Biochemist: The target is a bacterial TerD family protein, and the site mixes acidic side chains with aromatic and aliphatic ones. How does a binder cover the greasy parts while satisfying the polar groups beside them?

The target sequence: MARFQIEKGERFALDKSEGLEKVQIDLNWKSGADLDASAFLVGADGMIMDDADFVFYNSNRRANPETGEVEPFNKAVHGNKVHWRTATVPVSADGSVLGSPDDLGDDEEGDEAGETMHVDLSKVSPKVQEIIFCVTIYHGDKDGVTFGAVREPSITISNEETGEELCKYNLKENFSTETAVEAAKLVCNDEGEWEFEAVGEGHDGGMQTLIDIYA

The starting 93-residue minibinder: SEEELEEERKRFKKEIIERLKRTLEKMDPEEDPEGYEIVKDLLERLEKAEPEEANEVILDVFSESSWLALYKLIKKDPELSKMVLDVMINGPR

The predicted pose of the binder on its target:
């Protein structure tokens, strides 16, 4: 369990003086709904600055999940792009944010599900002011599924090197009509230090609405 | 059924092509030559593709070009942008 819980609009300061550089972001829920995690790395104008600053399942910029090195599509190695995306993770332009590998569904019995993203704060470009973590329902708009069908959604930030859970936000807000949620963000404050903020803002238009906001 | 899927793919390809043609007609190639070429390339490749290949063509253009540049051009037609973004975001897994 996380040591601290925060509510919508509250922030939790990340203590870099203790060597905290790598954090893990876990989105968890209890539902049959298929949720995708994504992130926007935005600058001072609140907009992404590179195609790869939108980090999502189908990002064209990919990295080896074990080494973090960029791994472009290679037909001789990967065969096709589906296999390439399964073997790699999406990565931001500056290399700071990594998505998790596609989960091929080997957990058939639990009603708990999750998505993981990784942030190396030491790699974040100095032009980036916020990293916004979003969750969307895979085919939600097409299938008519909203966050009303999602139970107990939460987002947790942990120290990746120690495994210590630092902070958790339980999304208690009513998202009965929404198919996309801005769950939380990392914000660089006026002193250049990172803070984790509970956002909890829902959107009816799914991922397209989020892209319109940040791209 | 396979027949229903084939018909959906034909409708999808046809509608995207028609909307891309209208988008291209409204663009000034001297004002945005890069964007014009992206939209034109997508249209030409879709016209040559079979219906079952349309999603792959969209993903290929997405990976070979700036998806931001493409999106900013097609978002003026909300139905077109929704169709293209659906492929980009929810493509094959």

Structural biologist: We can compare mutants, keeping each improvement as the current lead. Structures and binding changes alike come from a model's prediction of each interface, not from measurement.

Biochemist: Binder Ser65, in a loop, grazes target Asp51. Gain, loss or no change from serine 65 to threonine?

Structural biologist: A predicted gain, so Thr65 stays. It has no lasting partner, and contacts elsewhere both form and break, leaving the cause unclear.

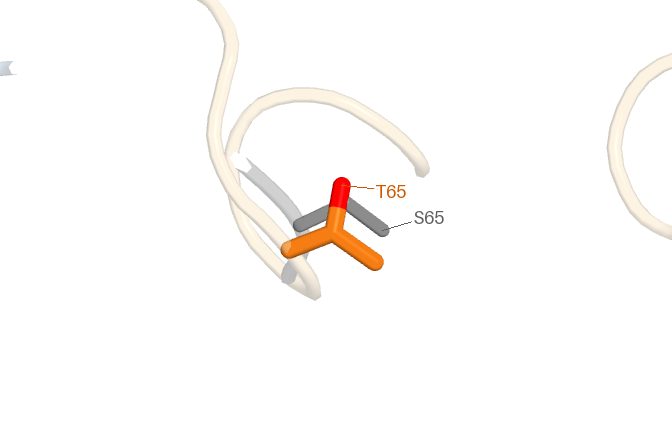
Serine 65 to threonine, old side chain gray and new orange; target residues, otherwise blue, are too distant to appear. Here and below, any dashes link polar atoms that lie close in one sampled model; the text counts only contacts that most of the models share.

Biochemist: Binder Ala69, in helix 4, also brushes target Asp51. How does alanine 69 to tyrosine alter the interaction?

Structural biologist: The modelled interaction is diminished. The ring finds no stable partner, and binder Leu68 leaves target Asp50, so the bulk may disturb its neighbours.

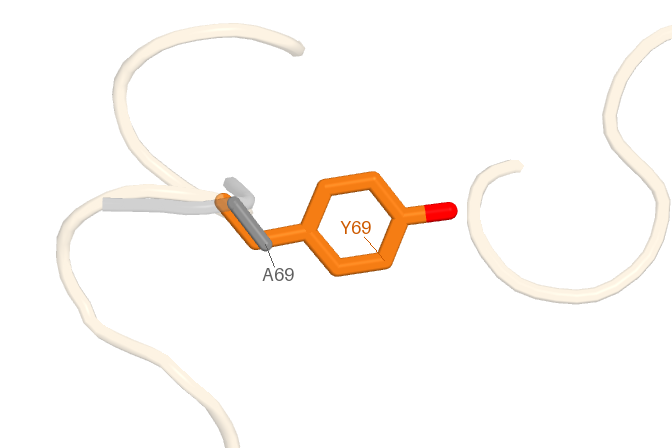
Alanine 69 to tyrosine, with no target residue near enough to draw.

Biochemist: In helix 5, binder Ile89 lies against target Met207, Gln208 and Ile211, its backbone hydrogen-bonded to Tyr57. Is isoleucine 89 to proline worse than the current lead?

Structural biologist: Yes, it is predicted to be worse. The binder shifts, and Pro89 meets target Val82 and Arg85 instead. Proline lacks an amide hydrogen and may distort the helix here.

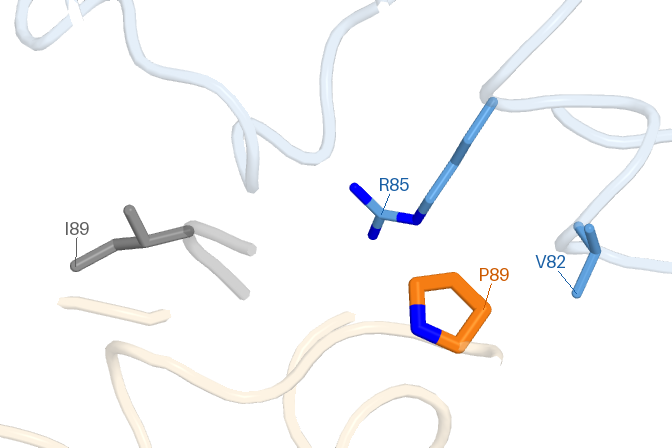
Isoleucine 89 to proline near target Val82 and Arg85, with the old binder overlaid on the new pose.

Biochemist: Binder Leu85, a turn earlier, rests on target Gln208 and Ile211. Tighter or looser after leucine 85 to histidine?

Structural biologist: Much looser, by prediction. His85 keeps Gln208 but loses Ile211; a polar ring probably suits that aliphatic surface poorly.

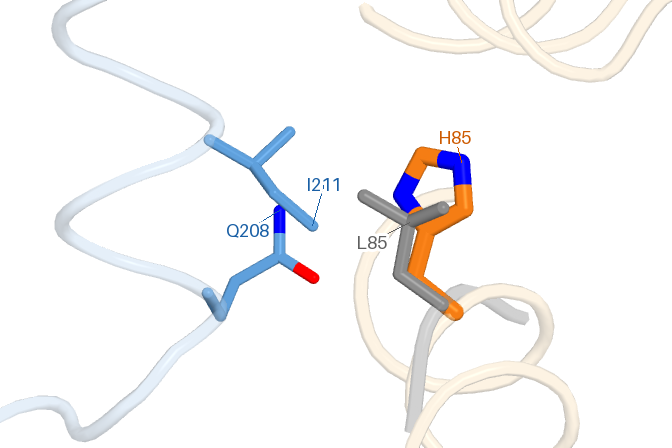
Leucine 85 to histidine, with target Gln208 and Ile211.

Biochemist: Binder Ile89 still sits against target Met207, Gln208 and Ile211, while the binder's loop backbone at Gly91 bonds to target Tyr57 and Tyr138. Is isoleucine 89 to tryptophan with glycine 91 to alanine neutral?

Structural biologist: No, it is computed to be beneficial, and both are carried forward. Those contacts persist, and binder Lys82 gains a salt bridge to target Asp141. Tryptophan may fill more space and alanine may steady the loop, but neither is isolated here.

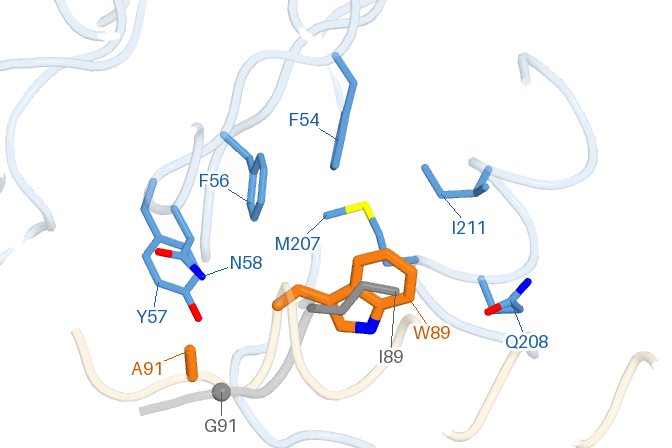
Isoleucine 89 to tryptophan and glycine 91 to alanine, near target Tyr57, Met207 and Ile211.

Biochemist: Binder Ser66 hydrogen-bonds to target Asp51, and binder Tyr71 to target Asp212; binder Arg93 pairs with target Asp34 and Asp36. Gain, loss or no change from serine 66 to asparagine, tyrosine 71 to phenylalanine and arginine 93 to lysine?

Structural biologist: A large predicted loss. Lysine keeps the salt bridges, but both hydrogen bonds vanish. The missing hydroxyls are plausible culprits, though the substitutions cannot be separated.

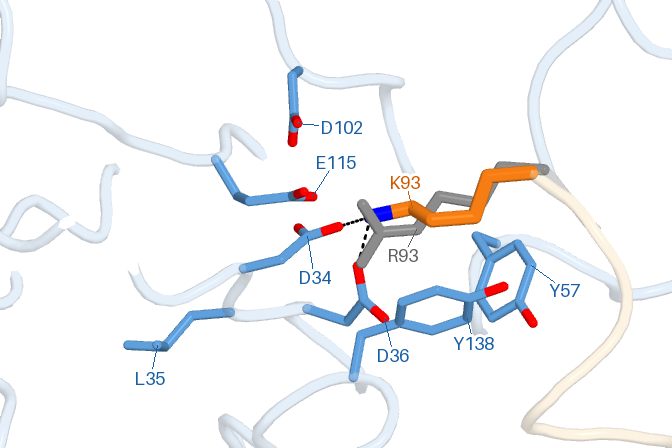
Arginine 93 to lysine, near target Asp34, Asp36, Tyr57 and Tyr138.

Biochemist: Binder Tyr71 also covers target Ile211 and Ala215, and binder Ala91 has backbone bonds to target Tyr57 and Tyr138. What do tyrosine 71 to isoleucine and alanine 91 to tyrosine do to the interaction?

Structural biologist: They greatly diminish it in the model. Ile71 holds nothing steadily, and Tyr91 trades its backbone bonds for contact with target Asn58. Either change could be responsible.

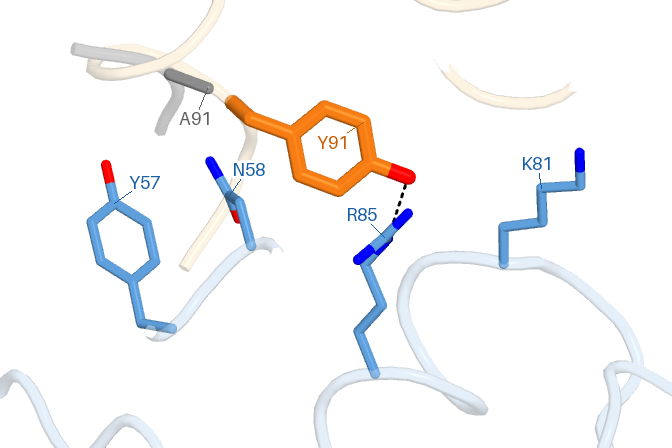
Alanine 91 to tyrosine, with target Tyr57, Asn58, Lys81 and Arg85.

Biochemist: Binder Phe62, in helix 3, and Thr65 only skim target Asn60 and Asp51, respectively. Is phenylalanine 62 to leucine with threonine 65 to serine worse than the current lead?

Structural biologist: No, their predicted binding is comparable, so the lead stands. Both contacts remain marginal, which may be why.

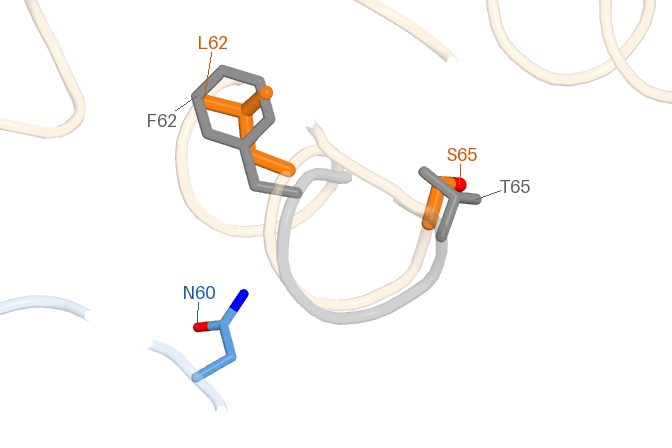
Phenylalanine 62 to leucine and threonine 65 to serine, with target Asn60.

Biochemist: Binder Trp89 covers target Met207, Gln208 and Ile211. Tighter or looser after tryptophan 89 to phenylalanine?

Structural biologist: Far looser, as modelled. Phe89 gains target Phe54 and Phe56, while both it and binder Lys82 lose target Gln208. That loss might matter, but the contacts don't readily explain so large a drop.

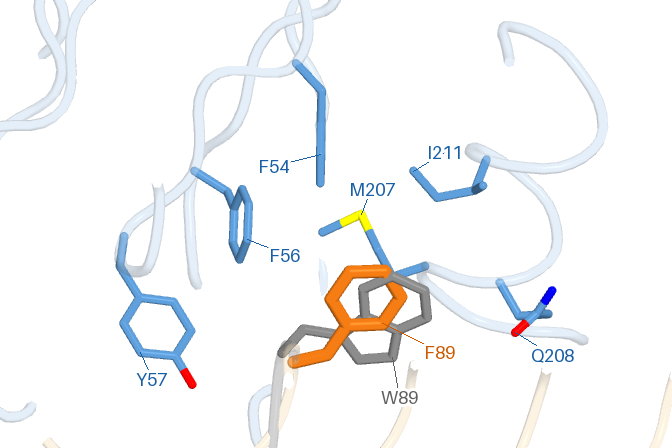
Tryptophan 89 to phenylalanine, among target Phe54, Phe56, Met207 and Gln208.

Biochemist: Binder Phe62 grazes target Asn60, binder Leu73 has no regular partner, and binder Asp86 sits near target Asp141. Is combining phenylalanine 62 to leucine, leucine 73 to alanine and aspartate 86 to proline neutral?

Structural biologist: No, a benefit is predicted, and this mutant becomes the current lead. Leu62 makes a backbone bond to target Asn60, Ala73 stays unengaged, and Pro86 brushes target Gln208. Removing repulsion between the aspartates may help, though credit belongs to the set.

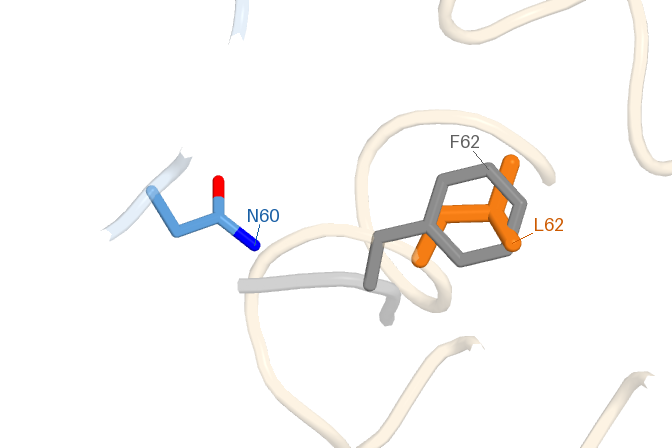
Phenylalanine 62 to leucine, beside target Asn60.

Biochemist: Binder Ser63, in helix 3, just reaches target Asn60. Gain, loss or no change from serine 63 to asparagine?

Structural biologist: No change is expected, so serine stays. Asn63 settles against Asn60 and gains a backbone bond as binder Leu62 loses its own, apparently an even trade.

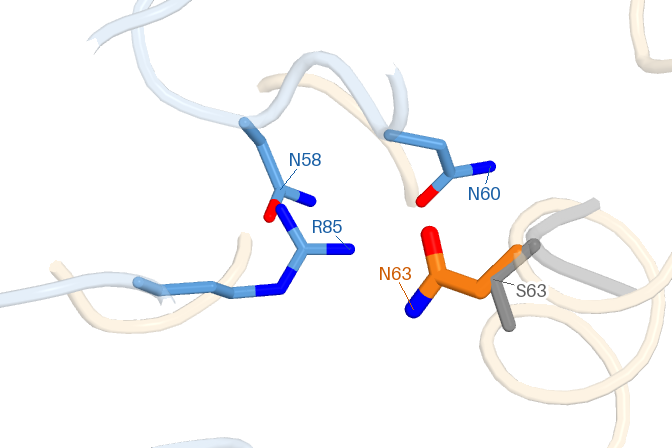
Serine 63 to asparagine, with target Asn58, Asn60 and Arg85.

Biochemist: Binder Lys82, in helix 5, leans on target Gln208. How does lysine 82 to arginine affect the interaction?

Structural biologist: It leaves the computed interaction essentially unaltered, and lysine remains. Arginine offers the same charge and the same contact.

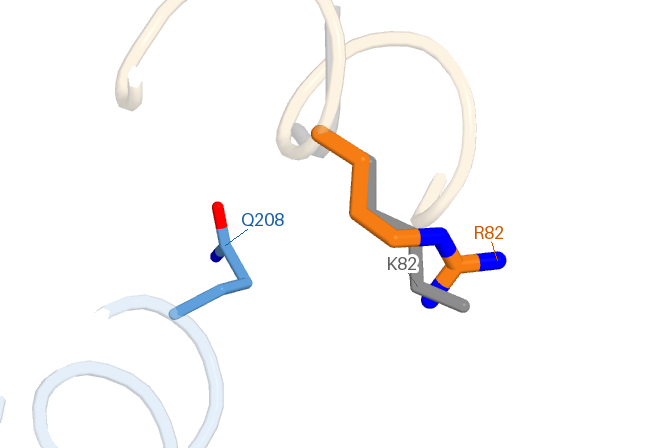
Lysine 82 to arginine, beside target Gln208.

Biochemist: Binder Trp89 now touches target Phe56 as well as Met207, Gln208 and Ile211, and binder Arg93 still pairs with target Asp34 and Asp36. Is tryptophan 89 to phenylalanine with arginine 93 to lysine worse than the current lead?

Structural biologist: No, they're comparable in the prediction, and neither substitution is kept. Both new residues preserve those contacts. Phe89 retains Gln208 this time, so its effect may depend on the surrounding sequence.

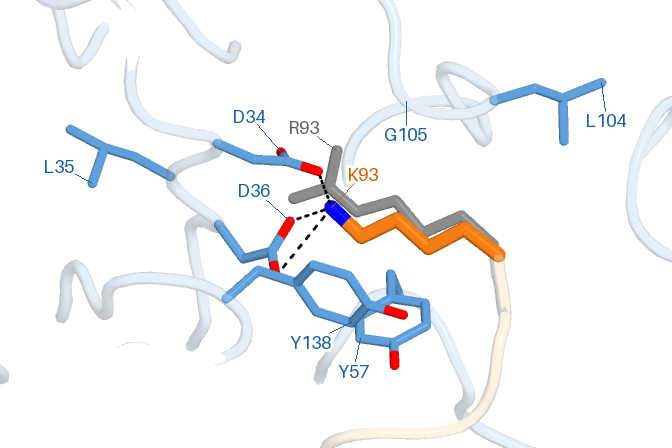
Arginine 93 to lysine, among target Asp34, Asp36, Tyr57 and Tyr138.

Biochemist: In helix 4, binder Trp67 spans target Ile48, Asp51, Phe54, Ile211 and Ala215, while binder Tyr71 bonds to target Asp212. Tighter or looser after tryptophan 67 to asparagine and tyrosine 71 to tryptophan?

Structural biologist: Looser, the model suggests. Asn67 keeps only a backbone bond to Asp51. Trp71 takes over much of the vacated surface but misses Ile48 and the Asp212 bond, so compensation seems incomplete.

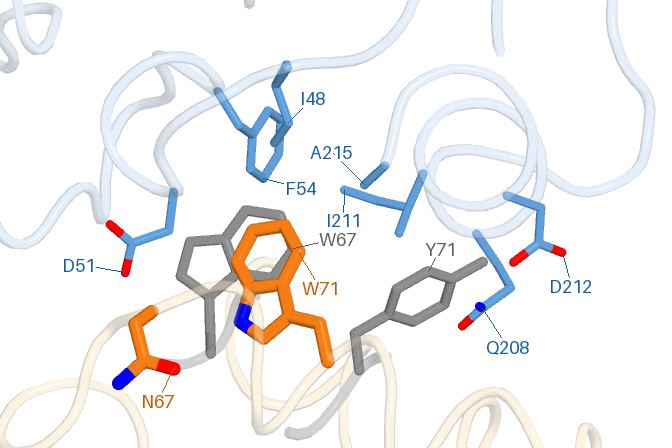
Tryptophan 67 to asparagine and tyrosine 71 to tryptophan, near target Ile48, Phe54 and Asp212.

Biochemist: Binder Ser66 and Tyr71 bond to target Asp51 and Asp212, and binder Trp89's backbone to target Tyr57. Is serine 66 to tyrosine with tyrosine 71 to methionine and tryptophan 89 to phenylalanine neutral?

Structural biologist: No, it is predicted to be strongly detrimental. All three still touch the target, but those hydrogen bonds disappear, and Phe89 loses target Gln208. Packing alone seems insufficient for this combination.

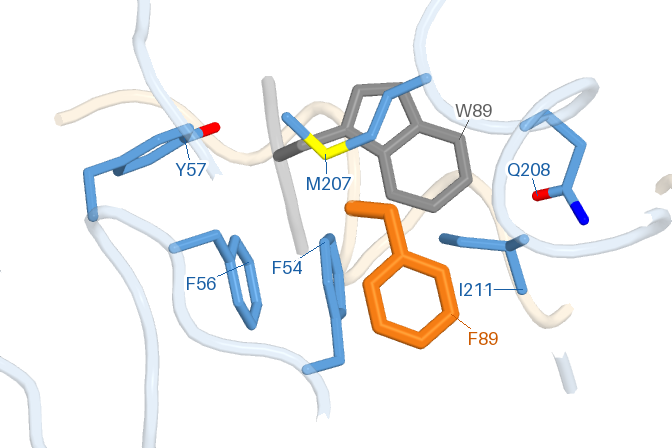
Tryptophan 89 to phenylalanine, near target Phe54, Phe56, Tyr57 and Met207.

Biochemist: Binder Lys75, in helix 4, skims target Ala215. Gain, loss or no change from lysine 75 to arginine?

Structural biologist: No real change in predicted binding, so the lead stands. Arg75 bonds to the Ala215 backbone, perhaps merely replacing a bond to water.

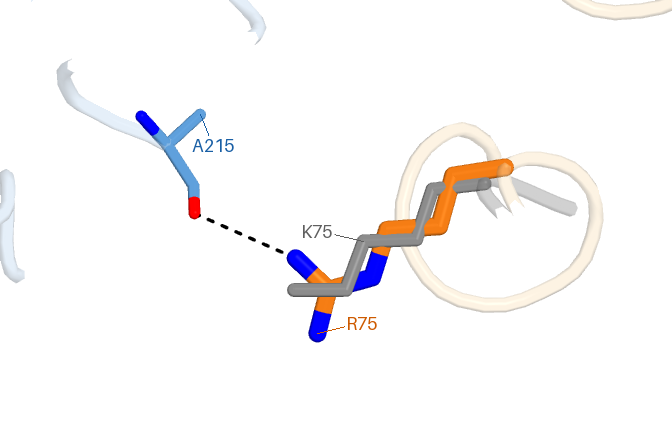
Lysine 75 to arginine, beside target Ala215.

Biochemist: Binder Lys72 also lightly touches target Ala215. How does lysine 72 to glutamate alter the interaction?

Structural biologist: The modelled interaction is about the same, and lysine stays. The contact remains glancing, so charge here probably matters little.

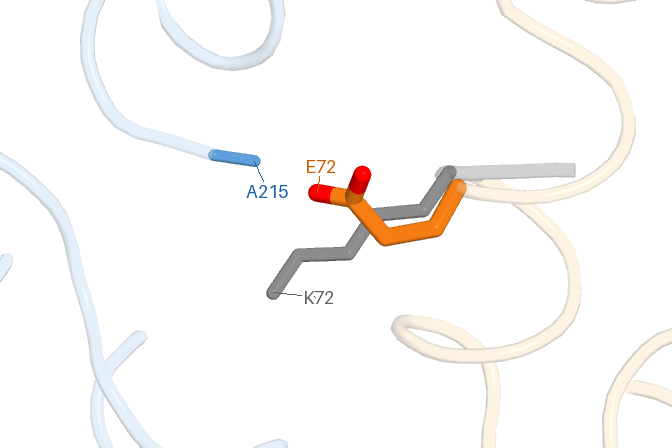
Lysine 72 to glutamate, beside target Ala215.

Biochemist: Which design comes out best overall?

Structural biologist: The one carrying Leu62, Thr65, Ala73, Pro86, Trp89 and Ala91. Its interface is confidently modelled, and its predicted binding is far better than the starting design's.

Its sequence: SEEELEEERKRFKKEIIERLKRTLEKMDPEEDPEGYEIVKDLLERLEKAEPEEANEVILDVLSETSWLALYKAIKKDPELSKMVLPVMWNAPR

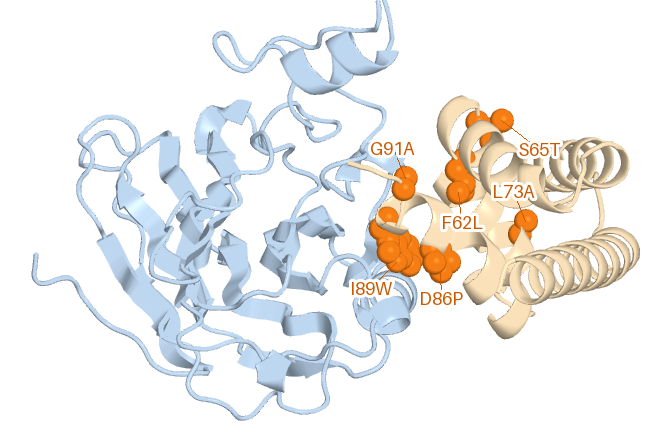
The final complex, target pale blue and binder pale orange, with substituted side chains as orange spheres.

Biochemist: So what does this target want from a binder?

Structural biologist: The predictions favor large hydrophobic side chains bordered by hydrogen bonds. Binder Trp67 and Leu68 cover the patch around target Ile48, and binder Trp89 covers target Phe56, Met207 and Ile211, where phenylalanine is less dependable. Hydroxyls on binder Ser66 and Tyr71 appear to suit target Asp51 and Asp212, though that evidence comes from combined substitutions. A small residue at binder position 91 seems to preserve backbone bonds to target Tyr57 and Tyr138, and a positive one at 93 pairs with target Asp34 and Asp36.

In the binder, the predictions argue against histidine replacing Leu85, proline at 89, tyrosine at 69 and possibly an acid at 86. The substitutions at 63, 72, 75 and 82 make little computed difference.